# Nanobody variants against Psychrobacter ComEA

The target is competence protein ComEA from Psychrobacter.

Target sequence: MLSHPVLAAPCFDNAQSAYNYLLTQEAAQSQVRTQTSININRATEAQLVALDGVGSSKAQAIILYREMFGGFKSVDELTKVKGIGAKTVEKNRRRLSVQD

Starting nanobody, numbered sequentially along the chain: EVQLVESGGGLVQPGGSLTLSCAASGFTGSKHYEAWYRQAPGKKRELVAYILTDGDTYYMDSVKGRFTISRDNAKNSVYLQMNSLRAEDTAVYYCAKYDASGSYYDNGGSQYWGQGTLVTVSS

Structure prediction before any mutation:
Amino acid sequence: MLSHPVLAAPCFDNAQSAYNYLLTQEAAQSQVRTQTSININRATEAQLVALDGVGSSKAQAIILYREMFGGFKSVDELTKVKGIGAKTVEKNRRRLSVQD
Amino acid sequence: EVQLVESGGGLVQPGGSLTLSCAASGFTGSKHYEAWYRQAPGKKRELVAYILTDGDTYYMDSVKGRFTISRDNAKNSVYLQMNSLRAEDTAVYYCAKYDASGSYYDNGGSQYWGQGTLVTVSS
Repeated sequence: MLSHPVLAAPCFDNAQSAYNYLLTQEAAQSQVRTQTSININRATEAQLVALDGVGSSKAQAIILYREMFGGFKSVDELTKVKGIGAKTVEKNRRRLSVQD
Repeated sequence: EVQLVESGGGLVQPGGSLTLSCAASGFTGSKHYEAWYRQAPGKKRELVAYILTDGDTYYMDSVKGRFTISRDNAKNSVYLQMNSLRAEDTAVYYCAKYDASGSYYDNGGSQYWGQGTLVTVSS
């Protein structure tokens, strides 16, 4: 039931319904983050800093690495990013993915 | 409109120096980080250097010790000082700027690129 993929917004009859839909989308994305993995190939800096041992600098380095190499091929490739070691990856492994 | 304009490229002899500049305009957020990339003919674009929001820097191995990235926030500009240039440094150099001030819904910001400046190192 969890899956709340990126979907095109439906047509709504009134502004309140559209607003409620957007609130539901935001809640589902937050729920996905806490119950499923963070996709390191698409995650924002804000999402990446939620990882244990990952601050703003490491999150920025992750984004720059994925831009250079066209993305991460595996979660373990995070160790190629400056300042991210195997222990950091292991702490977060259950929350990490390279695919939605 | 957001714009990045590179300048400072040109023809230089091996061992020479150039300073590349990247002037930014139209940015409204306060949290940005910048990078220089380069692309030689027939090759994929590669990351040369970056400077993070906190000022921490990175250089690819082949340019470490020869190139220096710096930023002047008052001028909305980023620079690449290139010393001891080699023929292998010949490429079109691009600056990129990442605005990390975006909302949760828009994937946390935008990436912007300049049009590039040509650096040719030839005897």

However plausible they look, all structures and binding effects here are computed predictions, not measurements.

Trial 1. Lys31His and Tyr33Leu change two CDR1 residues of the starting binder, the first parent sequence. Lys31 forms a salt bridge with target Glu45 and a hydrogen bond with Ser56, while Tyr33 rests against target Gln60 and Leu64. The thing to know about this pair is that it weakens the predicted interaction, so it is dropped. The variant cannot be placed reliably on the target, and neither edit can be blamed alone.

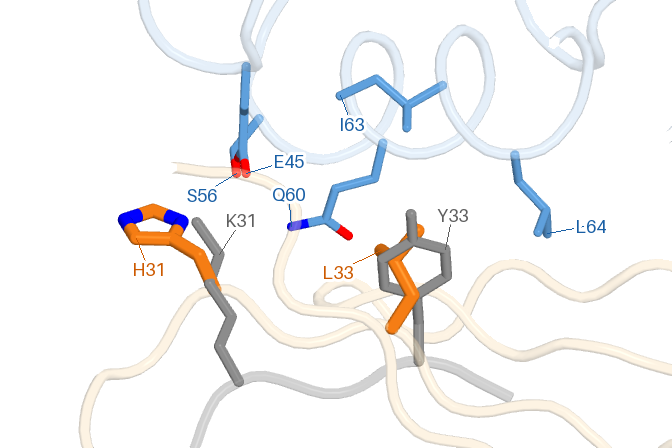
Lys31His and Tyr33Leu, with old side chains in gray, new ones in orange, and target Glu45, Ser56, Gln60, Ile63 and Leu64 in blue. Throughout, dashed lines are the polar contacts of just the one model drawn; the discussion ignores those that don't recur across predictions.

Trial 2. Lys31Phe alone replaces the lysine that reaches target Glu45 and Ser56. Introducing it decreases predicted affinity, and the parent sequence stands. No dependable binding geometry emerges, but a bulky, nonpolar ring may be a poor neighbor for these polar target residues.

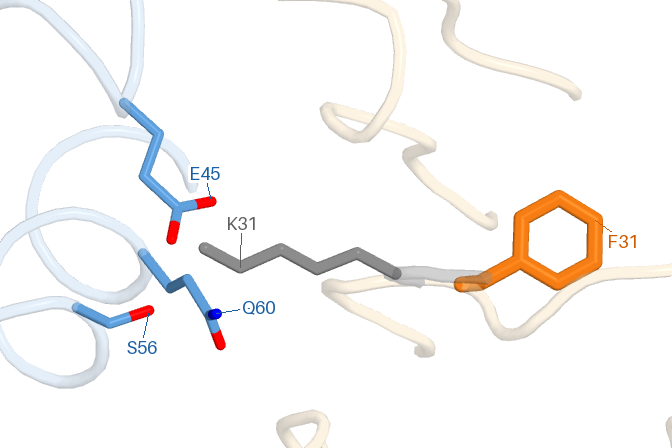
Lys31Phe, overlaid on the parent's pose, near target Glu45, Ser56 and Gln60.

Trial 3. Lys31Ser shortens the same side chain, and Gln111Lys replaces a CDR3 glutamine that hydrogen-bonds to target Glu67. With both edits made, binding is predicted to improve, and both enter the parent sequence. The binder shifts, leaving Ser31 without a lasting contact and giving Lys111 a salt bridge to target Glu67. The new charge pair may offset the lost one, though the two edits' contributions cannot be separated.

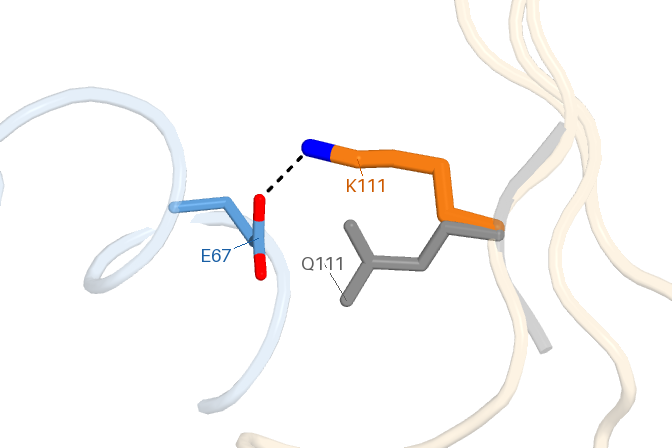
Gln111Lys beside target Glu67, with the previous binder overlaid on the new pose.

Trial 4. Ala100Ser adds a hydroxyl to a CDR3 residue that only grazes target Glu45 and Gln60. When it is applied, predicted binding goes up, and the edit is kept. Ser100 brushes the same two residues, so the contacts do not explain the gain. A small polar group may simply suit these polar surroundings.

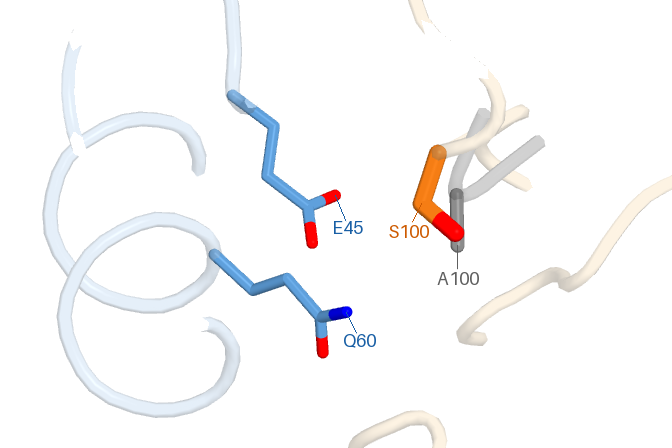
Ala100Ser near target Glu45 and Gln60.

Trial 5. Thr53Ser in CDR2 comes with Tyr98Arg in CDR3. Thr53 hydrogen-bonds to target Gln60 through both backbone and side chain, while Tyr98 lies against target Leu64 and Glu67 and hydrogen-bonds to the latter. Together, the edits greatly weaken the modelled interaction and are set aside. The variant's placement is uncertain. Serine keeps the hydroxyl, whereas arginine brings charge beside a hydrophobic leucine, which makes Tyr98Arg the more drastic change chemically, but its effect is not isolated.

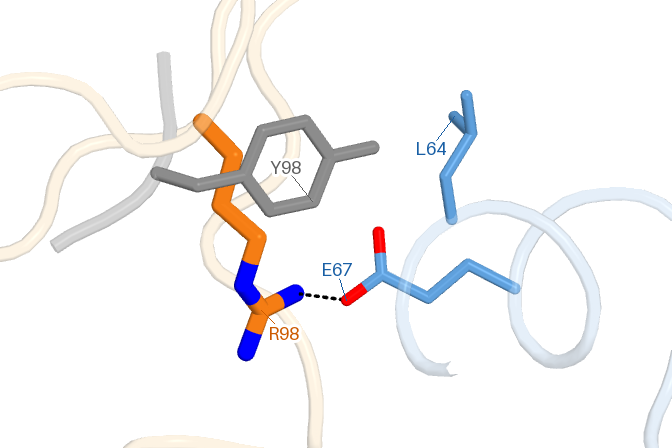
Tyr98Arg near target Leu64 and Glu67.

Trial 6. Tyr33Arg replaces the CDR1 ring that covers target Gln60 and Leu64. Introducing it sharply decreases predicted affinity, so Tyr33 stays. There is no trustworthy pose to inspect, but a flexible, charged side chain is probably a poor substitute for a flat ring against this part of the target helix.

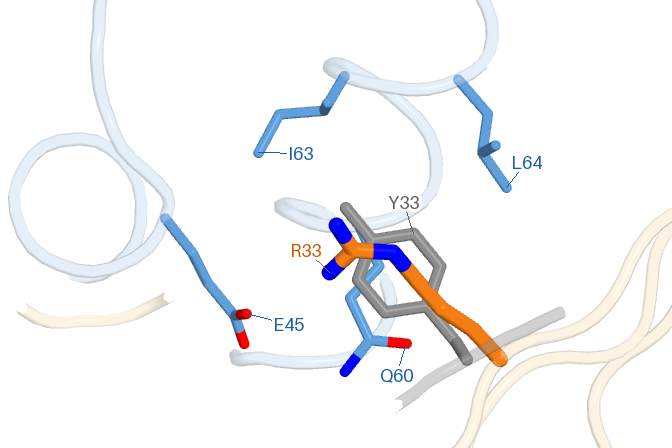
Tyr33Arg among target Glu45, Gln60, Ile63 and Leu64.

Trial 7. Ser100Met lengthens the binder side chain that skims target Glu45 and Gln60. If this edit were adopted, binding would be expected to suffer badly, so the parent sequence keeps serine. Met100 does press against target Glu45, but more contact need not be favorable. A long nonpolar chain may crowd the carboxylate or screen it from water without offering a hydrogen bond in return.

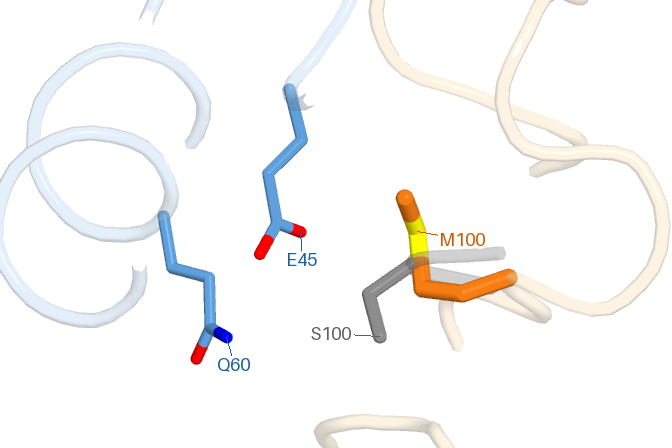
Ser100Met near target Glu45 and Gln60.

Trial 8. Tyr104Glu puts an acid in place of a CDR3 ring in marginal contact with target Thr44. When it is applied, predicted binding stays roughly flat, and the edit is not carried forward. Glu104 finds no consistent partner, and the light touch that is lost probably contributes little.

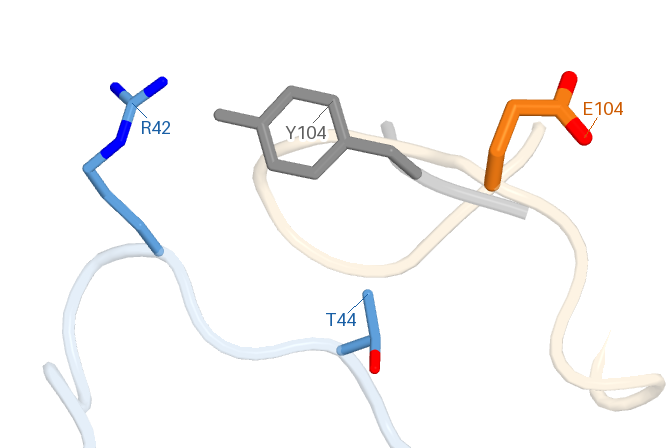
Tyr104Glu near target Arg42 and Thr44.

Trial 9. Tyr105Asp changes the next CDR3 residue, which has no stable contact with the target. It leaves the computed interaction essentially alone, and the parent sequence is unchanged. Asp105 is no more engaged than the tyrosine, which likely explains why so large a change in size and charge is tolerated.

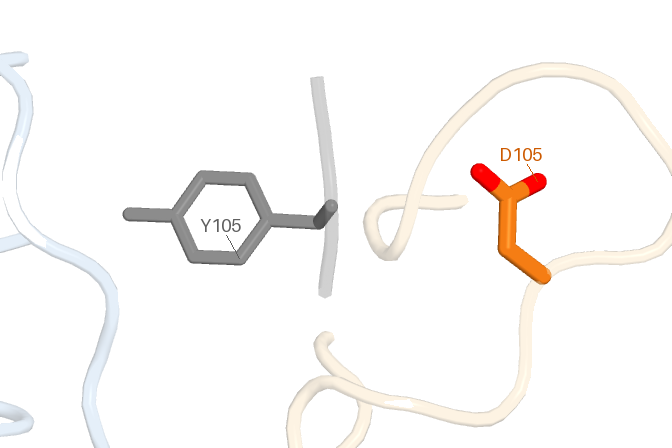
Tyr105Asp, with the parent overlaid on the new pose and no target residue near enough to draw.

Trial 10. Asp56Lys reverses the charge of a CDR2 residue that forms a salt bridge with target Lys82. Introducing it lowers predicted affinity, so Asp56 is retained. The binder shifts, and Lys56 makes only glancing contact with target Ser57. The likely cost is the lost bridge, perhaps compounded by repulsion between the two lysines.

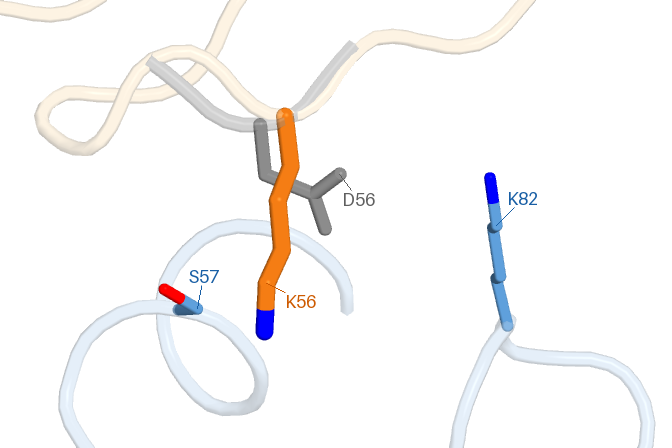
Asp56Lys with target Ser57 and Lys82.

Trial 11. Lys111Leu replaces a CDR3 lysine that, in the model of the current parent sequence, no longer holds its salt bridge or any other steady target contact. With this edit made, binding is predicted to improve greatly, and Leu111 is carried forward. The leucine settles against target Glu67 and the pose adjusts. Binder Ala35 now meets target Leu64, while binder Tyr98 loses its contact with that residue. Binder Tyr37 gains a hydrogen bond to the backbone of target Leu64 and leans on Glu67. Leucine probably suits the nonpolar stem of the glutamate and lets the neighboring binder surface seat more closely.

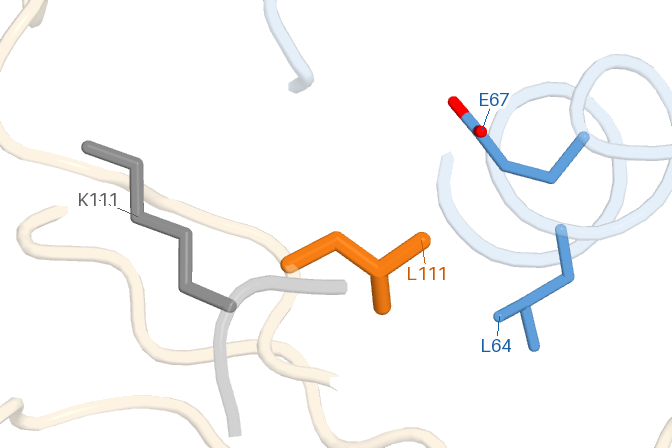
Lys111Leu with target Leu64 and Glu67.

Trial 12. Tyr33Thr and Leu111His replace, respectively, the ring over target Gln60 and Leu64 and the leucine against target Glu67. When both are applied, predicted binding falls steeply, and neither is kept. The binder takes a different pose, in which Thr33 hydrogen-bonds to target Gln60 and His111 has no regular partner. Both positions give up nonpolar packing, and either loss could be responsible.

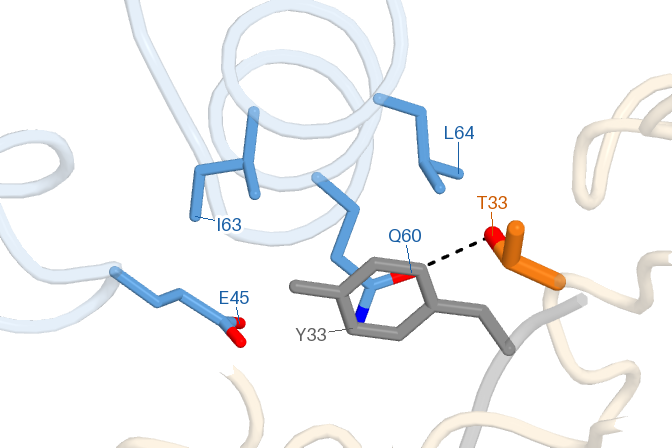
Tyr33Thr among target Glu45, Gln60, Ile63 and Leu64.

Trial 13. Tyr50His alters a CDR2 ring that sits against target Ala61 and Leu64. The thing to know about this edit is that it severely weakens the predicted interaction, so Tyr50 remains. The modelling does not settle on a pose. Histidine, though aromatic, is smaller and more polar, and probably covers this hydrophobic patch poorly.

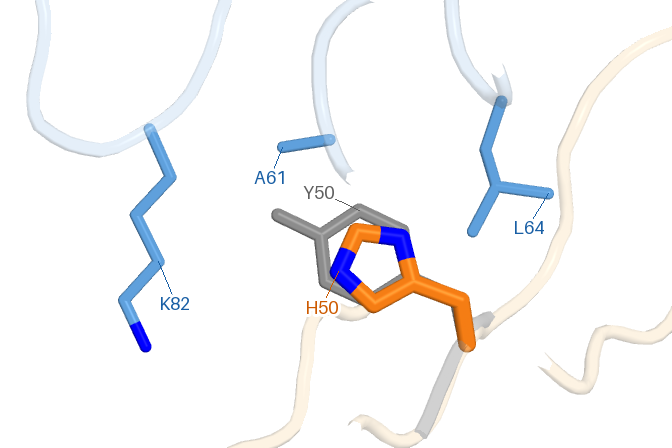
Tyr50His, overlaid on the parent's pose, near target Ala61, Leu64 and Lys82.

Trial 14. Tyr33Thr, now on its own, removes the ring from target Gln60 and Leu64. Introducing it greatly decreases computed affinity, and it is dropped. No reliable pose results, but this edit is evidently enough for a large loss even with binder Leu111 present. Threonine, arginine and, in a paired edit, leucine all fare worse than tyrosine, suggesting that binder position 33 needs a broad aromatic face.

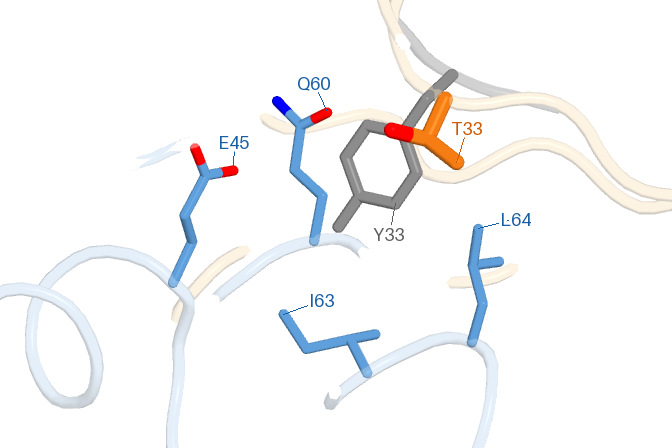
Tyr33Thr, overlaid on the parent's pose, among target Glu45, Gln60, Ile63 and Leu64.

Trial 15. Ser100Thr adds a methyl group to a binder residue that now just brushes target Glu45. If it were adopted, predicted binding would be almost untouched, and the parent sequence keeps Ser100. Thr100 makes the same faint contact. This fits a position that favors a compact, hydroxyl-bearing side chain and accepts a branch more readily than methionine's length.

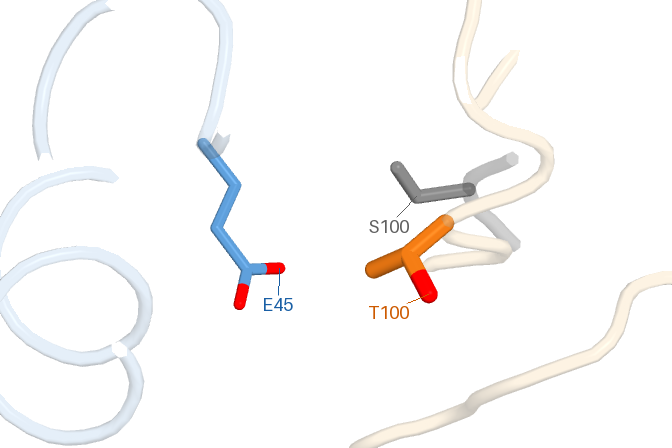
Ser100Thr beside target Glu45, with the parent overlaid on the new pose.

Trial 16. Asp106Gln and Leu111Lys both lie in CDR3, where Asp106 lightly touches target Thr44 and Leu111 rests on target Glu67. When they are applied, predicted binding goes far down, and both are discarded. Gln106 has no persistent contact, while Lys111 lies along target Glu67 and forms a salt bridge with it. As the pose shifts, binder Tyr98 regains target Leu64, but binder Ala35 loses it. The hydrogen bonds from binder Tyr37 and Arg45 to the target backbone, at Leu64 and Glu67 respectively, also disappear. This largely reverses trial 11 and points to the lysine, although Asp106Gln may contribute. The salt bridge appears to be worth less than the seating that leucine allows.

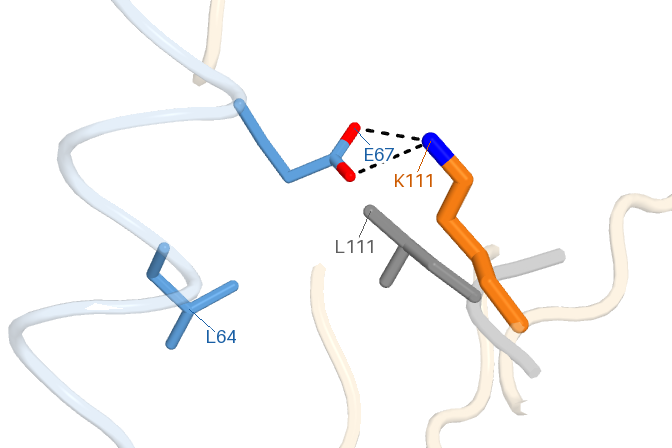
Leu111Lys with target Leu64 and Glu67.

Trial 17. Tyr104Thr changes a binder residue that, in the current pose, lies against target Ala46 and Gln47 and makes backbone hydrogen bonds to target Thr44 and Gln47. The edit leaves the predicted interaction about where it is and is not taken up. Thr104 keeps only a slight touch on target Thr44. The lost contacts would suggest a penalty, so they do not explain the result, and they may be incidental to binding.

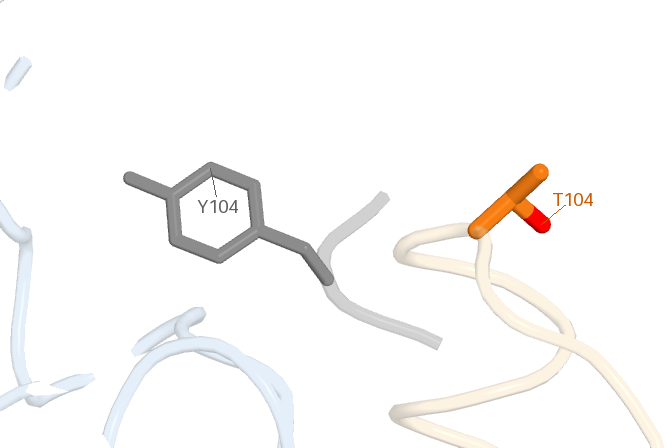
Tyr104Thr, with the parent overlaid on the new pose and no target residue near enough to draw.

Trial 18. Thr53Arg replaces the CDR2 threonine whose backbone and side chain both hydrogen-bond to target Gln60. Introducing it cuts predicted affinity sharply, so Thr53 stays. The variant has no well-defined placement. Arginine lacks the short-reach hydroxyl, and its bulk may keep the loop's backbone from approaching the glutamine.

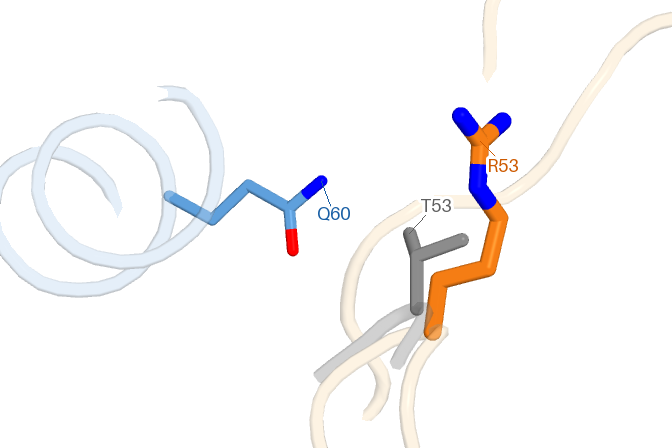
Thr53Arg, overlaid on the parent's pose, beside target Gln60.

The best design in the series is the one from trial 11. It differs from the start by Lys31Ser, Ala100Ser and Gln111Leu, is predicted to bind far better, and has a confidently modelled interface.

Final sequence: EVQLVESGGGLVQPGGSLTLSCAASGFTGSSHYEAWYRQAPGKKRELVAYILTDGDTYYMDSVKGRFTISRDNAKNSVYLQMNSLRAEDTAVYYCAKYDSSGSYYDNGGSLYWGQGTLVTVSS

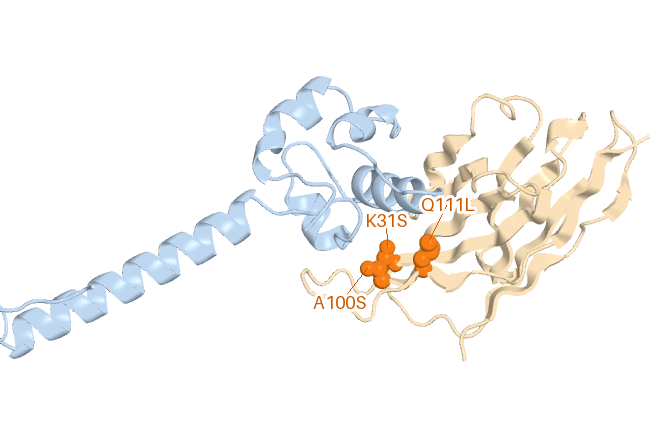
The whole final complex, with the target in pale blue, the binder in pale orange and the side chains that differ from the start as orange spheres.

The predictions favor a binder that covers the target helix from Ser57 to Glu67, with hydrophobic packing centered on Leu64. Binder Tyr33 and Tyr50 appear to need their large aromatic rings there, with Ala35 alongside and Tyr98 against target Ile63. At binder position 111, leucine is preferred to lysine despite the acidic target Glu67 opposite. In the resulting pose the framework shares the interface: binder Tyr37 and Trp113 rest on target Glu67, binder Leu47 meets target Met68, and binder Tyr37 and Arg45 hydrogen-bond to the target backbone. These framework roles are modelled but untested by edits.

Around that core, the predictions favor short polar side chains on the binder: threonine at 53 for target Gln60, aspartate at 56 for target Lys82, and serine or threonine at 100. Serine is acceptable at binder position 31, and positions 104 and 105 tolerate the replacements tried. The changes to avoid, by these predictions, are a bulky ring at 31, loss of the tyrosine at 33 or 50, a long side chain at 53 or 100, and positive charge at 56 or 111.